The target is a CDC27 family protein from Campylobacter, and the sequence used here may be just one of its domains.

Target sequence: MKVDKNSLEEKFYASNDILYSLKLAQNAYDNRRYDEAIKWALISNEIDKDSAKSWIIFAKANYKKGNKQDALIALENFNSRVSNPEVIATIKQMKNGDLR

The starting design, a minibinder of 75 residues: NEEEERRRRFMRRRIIRIIEAIIAIIILLIPLRFVGGGSREAKRLRFEIKMGIFELKSLITALRFDLREERRRRR

Predicted starting complex, target first:
């Protein structure tokens, strides 16, 4: 992977910028480290509770860990508050069983 | 060393968030006892409790991950 995880962590802890915590969450998810992805997505949600990207990663990581119904319901609840095309697409993928 | 202190600060915040999530679930259980099981209010309360439990499980997952990483880093 071309992303240096340690450098991103240093940048995040220096700045508290959600950009870095979201990149860390996405990187962990892409490398199938779902517990780490959940951690960084939760940190991102604490910074911005309405972030679609952090909710998507949070739900997807939980889905991959076996919490499929909880993940789907959480995204549907988020979508009812903050409508977002990417969230809708993710919900569809979860229902179809083709989540990437 | 400054980075380590910031990590500990986020870990303490997560512990507090876990305690808050537990309290929030308990608070929701009280009115659930007094509403009709098939009512719209009961459905809403059960949904909120389910989401709270889901968040609690996720917070614990993140805490356990942090503790594992802290132990690894002490080498």
């Amino acid at each position: 992977m071309k992303v240096d995880k340690n450098s991103l962590e240093e940048k995040f802890y220096a700045s508290n910028d959600i950009l870095y915590s979201l990149k860390l969450a996405q990187n962990a998810y892409d490398n199938r480290r779902y517990d780490e992805a959940i951690k960084w997505a939760l940190i991102s949600n604490e910074i911005d509770k309405d972030s679609a990207k952090s909710w998507i990663i949070f739900a997807k990581a939980n889905y991959k860990k076996g919490n499929k119904q909880d993940a789907l319901i959480a995204l549907e609840n988020f979508n009812s508050r903050v409508s977002n095309p990417e969230v809708i697409a993710t919900i569809k993928q979860m229902k179809n069983g083709d989540l990437r | 060393n400054e980075e380590e202190e910031r990590r500990r600060r986020f870990m303490r915040r997560r512990i507090i968030r876990i305690i808050e999530a537990i309290i929030a679930i308990i608070i929701l259980l009280i009115p659930l006892r007094f509403v009709g099981g098939g009512s719209r209010e009961a459905k809403r309360l059960r949904f909120e409790i389910k989401m709270g439990i889901f968040e609690l499980k996720s917070l614990i997952t993140a805490l356990r991950f942090d503790l594992r990483e802290e132990r690894r880093r002490r080498r």

The site is almost entirely helical. Its hydrophobic residues include Tyr13, Leu42, Ile43, Phe58 and Ile73, set among charged ones such as Glu9, Asp35, Lys39 and Asp70. The binder meets this surface with two helices. All structures and binding effects described here come from computation, not from measurement.

## Mutant 1: F65W

Phe65, in the binder's second helix, rests against Glu36 and Lys39 of the target. With tryptophan in its place, the predicted effect is negative. Trp65 keeps those contacts and adds the target's Asp35, so no lost contact explains the result. The larger ring may simply fit this charged surface less well. The starting design remains the parent sequence, the best design so far and the basis for the next mutant.

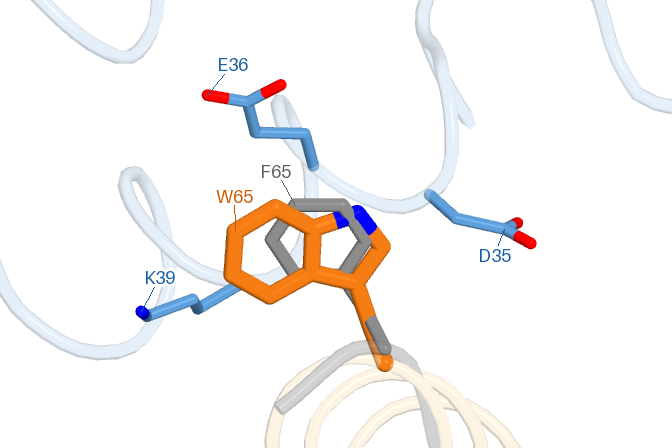
F65W beside target Asp35, Glu36 and Lys39, with the old side chain in gray, the new one in orange and the target's residues in blue. The close-ups each come from a single predicted structure, whose polar contacts are dashed; the discussion ignores those that don't recur across predictions.

## Mutant 2: E3W+R6M

In the first helix, Glu3 touches the target's Glu10 and Tyr13 and lies near the like charges of Glu9 and Glu10. Binder Arg6 contacts Tyr13 and Ala14 and hydrogen-bonds to the Tyr13 backbone.

Predicted binding is essentially unchanged. Trp3 lies against Glu9 and Tyr13, while Met6 keeps only Tyr13. Relief of charge repulsion may offset the lost hydrogen bond, or neither may matter much. Both mutations are dropped.

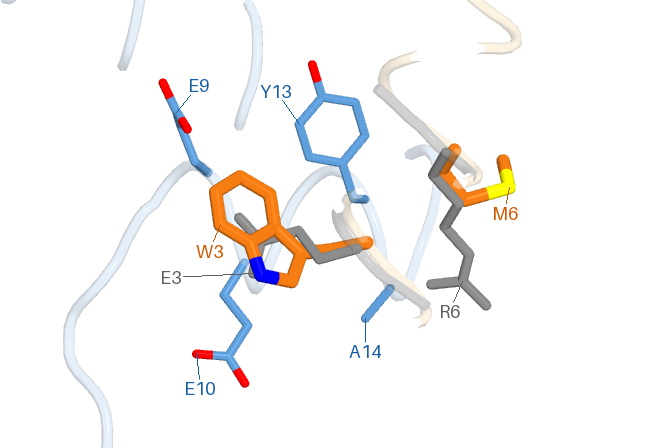
E3W+R6M with target Glu9, Glu10, Tyr13 and Ala14.

## Mutant 3: R44Q+S58N

Both positions are in the second helix. Arg44 has no lasting contact with the target, and Ser58 touches the target's Phe58.

This mutant is predicted to bind better. Gln44 stays out of contact, while Asn58 retains Phe58, reaches Ile38 and hydrogen-bonds to the target's Asn62. The longer amide side chain is a plausible source of the gain, although neither mutation is tested alone. Both enter the parent sequence.

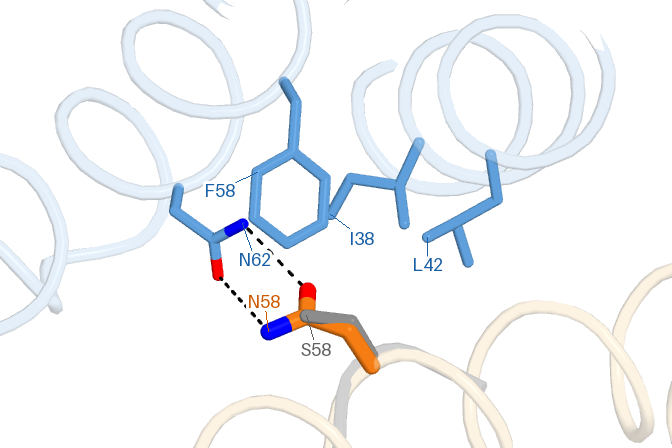
S58N with target Ile38, Leu42, Phe58 and Asn62.

## Mutant 4: K57R

In the current parent sequence, Lys57 of the second helix only grazes the target's Asn67 and Asp70. Arginine leaves predicted binding about where it was, even though it forms a hydrogen bond to Asn67 and a salt bridge with Asp70. Such polar contacts may do little more than repay the cost of displacing water. Lys57 stays.

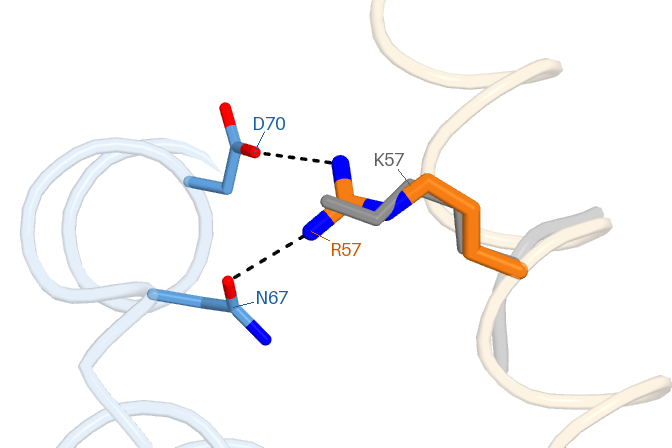
K57R with target Asn67 and Asp70.

## Mutant 5: R14F

Arg14, in the first helix, makes only marginal contact with the target's Lys39 and Ile43. With phenylalanine here, predicted binding is improved.

The ring lies against Lys39, Leu42 and Ile43, and binder Arg17 gains a hydrogen bond to the Leu42 backbone. The likely benefit is that a nonpolar group now covers a hydrophobic patch, while a positive charge is removed from beside Lys39. R14F is carried forward.

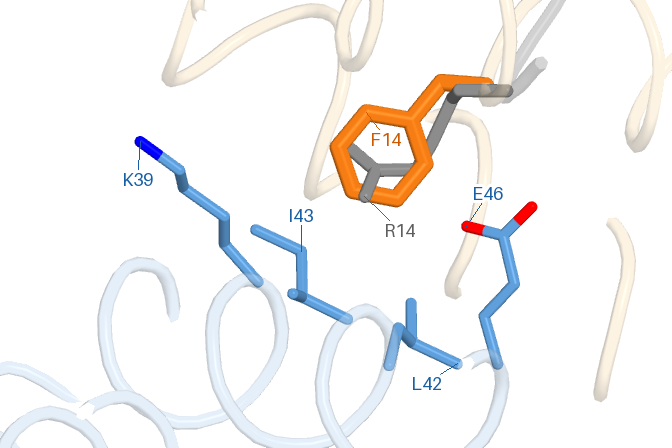
R14F with target Lys39, Leu42, Ile43 and Glu46.

## Mutant 6: R17M+F54L

Besides its hydrogen bond to the Leu42 backbone, Arg17 in the first helix forms a salt bridge with the target's Glu46. Phe54, in the second helix, contacts target Phe58, Asn62, Asp70 and Ala74.

The mutant is far inferior by the computed score. Met17 touches Leu42 and Glu46 but makes neither polar bond. Leu54 keeps Phe58 and Asp70, trading Asn62 and Ala74 for Ile73. Further along the binder, Arg6 and Arg7 lose interactions with Tyr13, which suggests that the first helix shifts. The loss cannot be assigned to either mutation, and neither is kept.

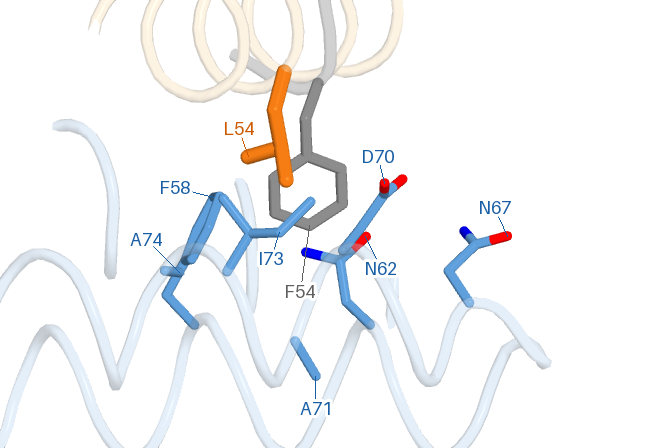
F54L with target Phe58, Asn62, Asn67, Asp70, Ala71, Ile73 and Ala74.

## Mutant 7: F54V

Here Phe54 alone is replaced, removing the ring that touches the target's Phe58, Asn62, Asp70 and Ala74. The predicted effect is positive.

Val54 sits against Phe58, Asp70 and Ile73. Nearby, binder Phe47 gains contact with Glu76, Lys50 with Ile73 and Met51 with Trp55, although Phe14 loses Leu42. A compact side chain may let the second helix settle more closely. Leu54 showed similar contacts in the previous mutant, however, so contacts alone do not account for the difference. F54V joins the parent sequence.

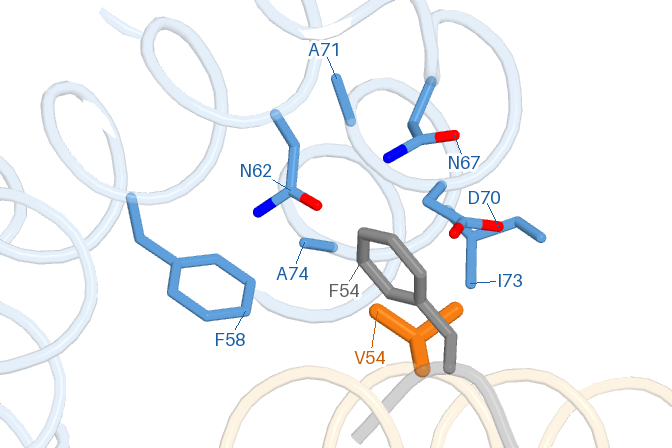
F54V with target Phe58, Asn62, Asn67, Asp70, Ala71, Ile73 and Ala74.

## Mutant 8: E41R

Glu41, in the second helix, has no persistent contact with the target. Reversing its charge makes no appreciable difference to predicted binding. Arg41 does not engage the target either, so the position is probably too remote for its charge to matter. The parent sequence keeps Glu41.

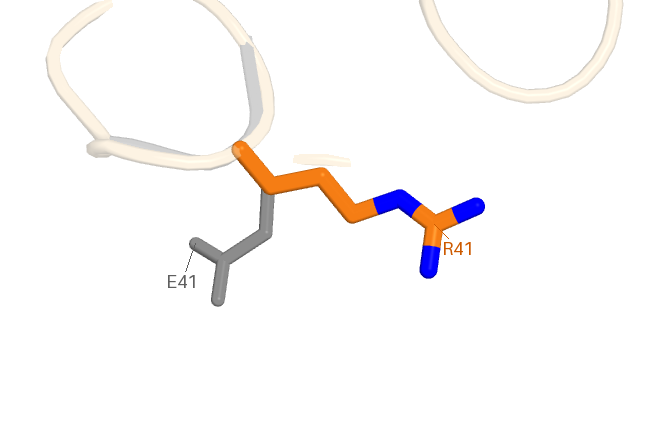
E41R, with no target residue near enough to be drawn.

## Mutant 9: F47A

Phe47, in the second helix, covers the target's Ile73, Glu76 and Asn77. The alanine mutant is predicted to bind worse. Ala47 makes no stable contact, presumably because a methyl group cannot span the distance that the ring did, leaving Ile73 less covered. Phe47 is retained.

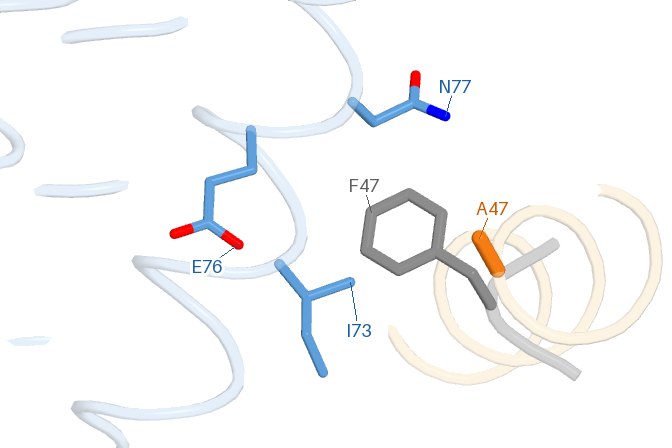
F47A with target Ile73, Glu76 and Asn77.

## Mutant 10: I15T+L59K

Ile15, in the first helix, makes no regular contact with the target, whereas Leu59 in the second rests on the target's Leu42. Predicted binding is sharply reduced.

Thr15 remains out of contact, and Lys59 only brushes Leu42. The first helix also loosens: Phe10 loses Ile43, Phe14 loses Lys39, and Arg13 loses a salt bridge with Glu46. A charge in place of a leucine-to-leucine contact is a likely cause, but I15T could also disturb the binder's own packing. Both mutations are discarded.

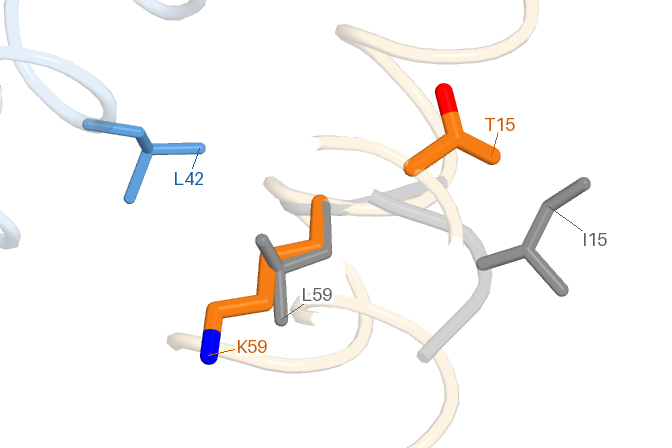
I15T+L59K with target Leu42.

## Mutant 11: M51S

From the second helix, Met51 reaches the target's Trp55, Ile73, Ala74 and Asn77. Serine has a negative predicted effect. Ser51 keeps only Asn77, and binder Phe47 loses its hold on Ile73. The long, flexible methionine appears to fill a largely nonpolar space that a short polar side chain leaves open. Met51 stays.

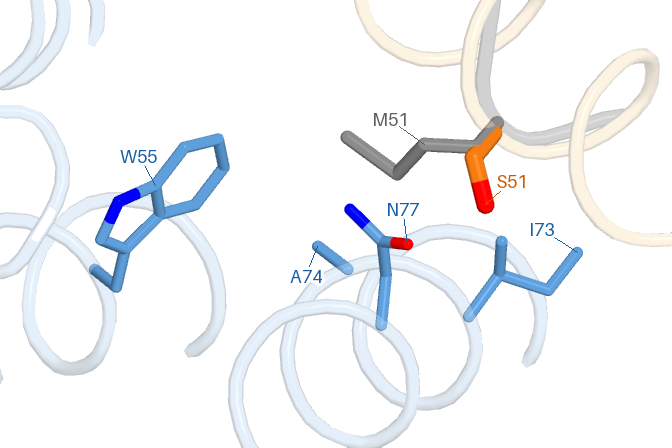
M51S with target Trp55, Ile73, Ala74 and Asn77.

## Mutant 12: D66I

Asp66, in the second helix, lies against the target's Lys39 and forms a salt bridge with it. The isoleucine mutant is inferior by the computed score.

Ile66 still touches Lys39 but cannot pair with its charge, the likeliest reason for the loss. Contacts also shift along the first helix: Phe10 trades the target's Phe12 for Trp40, Phe14 regains Leu42, and Arg17 loses its salt bridge with Glu46. The mutation is not adopted.

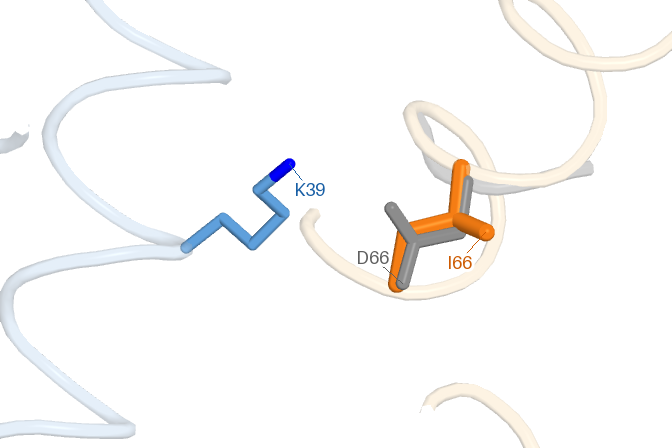
D66I with target Lys39.

## Mutant 13: R6H+R17Q

Binder Arg6 now simply leans on the target's Tyr13, while Arg17 bonds to Glu46 and the Leu42 backbone. Replacing both has a roughly neutral predicted effect. His6 preserves the Tyr13 contact, but Gln17 loses both bonds and scarcely reaches Glu46. Either those bonds contribute little or His6 compensates for them. The parent sequence is kept.

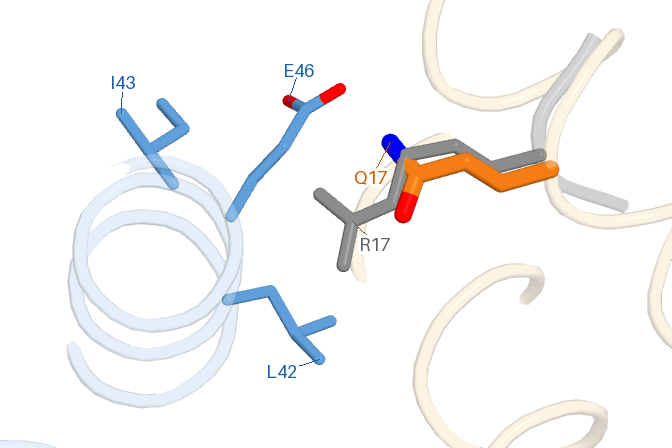
R17Q with target Leu42, Ile43 and Glu46.

## Mutant 14: R17Q

This mutant changes only Arg17, the partner of the target's Glu46 and Leu42 backbone. Predicted binding is effectively unchanged. Gln17 again makes only faint contact with Glu46, and binder Phe65 slips away from Asp35.

Arginine's bonds therefore seem dispensable, with no need for compensation by His6. Their loss alone is also unlikely to explain the large drop with R17M+F54L, which may instead reflect methionine, leucine or the combination. Arg17 remains.

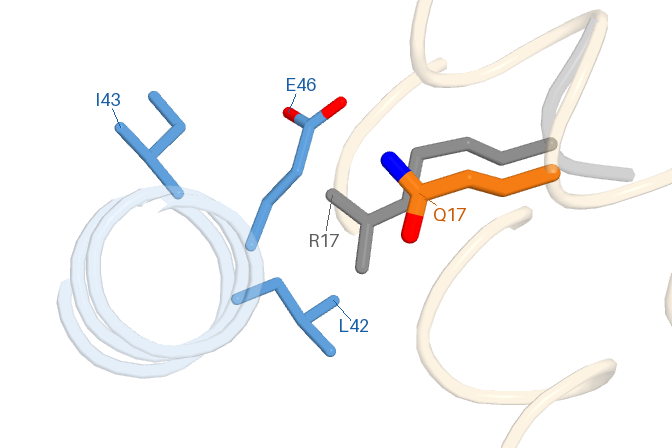
R17Q as a single mutation, with target Leu42, Ile43 and Glu46.

## Mutant 15: F47E

Phe47, which lies over the target's Ile73, Glu76 and Asn77, is exchanged for an acidic residue. Predicted binding is reduced. Like alanine, Glu47 forms no lasting contact, so the simplest explanation for both results is loss of the ring's packing. Repulsion from Glu76 may also contribute here. The parent sequence keeps its phenylalanine.

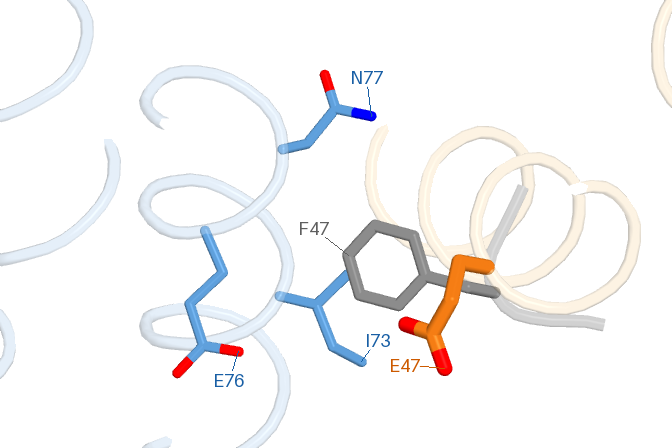
F47E with target Ile73, Glu76 and Asn77.

## Mutant 16: L59K+E70L

Leu59 contacts the target's Leu42, while the binder's Glu70, also in the second helix, has no steady partner on the target. The mutant is predicted to bind much worse.

Leu70 stays out of contact, and Lys59 again hardly meets Leu42. Binder Arg7 comes near the like charge of Lys39, and Arg17 loses its backbone hydrogen bond, though Phe14 regains Leu42. Both mutants containing L59K show a large predicted loss, which points to that mutation, although it is never tested alone. Neither change is kept.

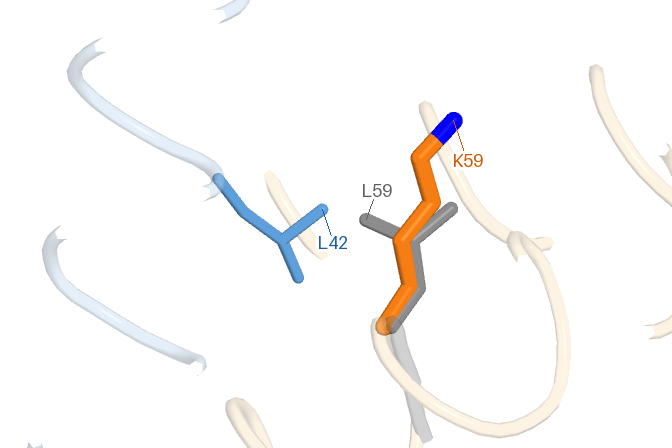
L59K with target Leu42.

## The final design

The best design overall is mutant 7, which carries R14F+R44Q+F54V+S58N. It is predicted to bind far better than the starting design, and its interface is modelled with confidence.

Final sequence: NEEEERRRRFMRRFIIRIIEAIIAIIILLIPLRFVGGGSREAKQLRFEIKMGIVELKNLITALRFDLREERRRRR

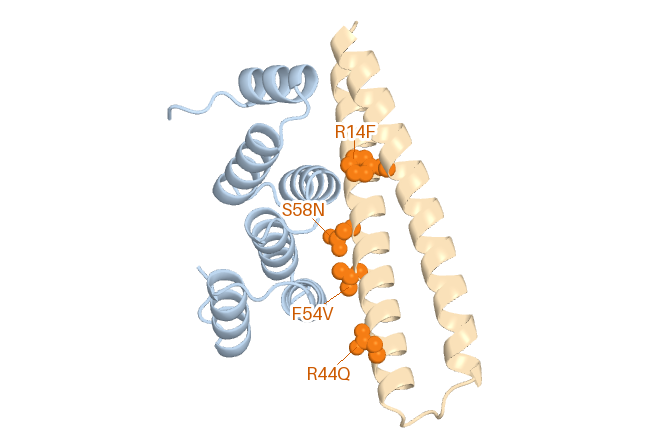
The whole final complex, with the target in pale blue, the binder in pale orange and the side chains that differ from the start as orange spheres.

## What this target wants from a binder

The predictions favor nonpolar cover for two hydrophobic regions. Around the target's Leu42 and Ile43, that means phenylalanine at binder position 14 and, on evidence from paired mutations, leucine at 59. Around the target's Trp55, Phe58 and Ile73, it means a ring at binder position 47, a long nonpolar side chain at 51 and a compact valine at 54.

Among polar contacts, the predictions favor an acidic residue at binder position 66, facing the target's Lys39. Asparagine at 58, bonded to target Asn62, also looks useful, though it arrives together with R44Q. Binder positions 3, 6, 41 and 57 tolerate the changes tried, and 17 accepts glutamine, so a salt bridge in a model is not always worth much.

The changes to avoid, by these predictions, are small or charged residues at binder position 47, serine at 51, tryptophan at 65, loss of the acid at 66, the R17M+F54L combination and, most likely, lysine at 59.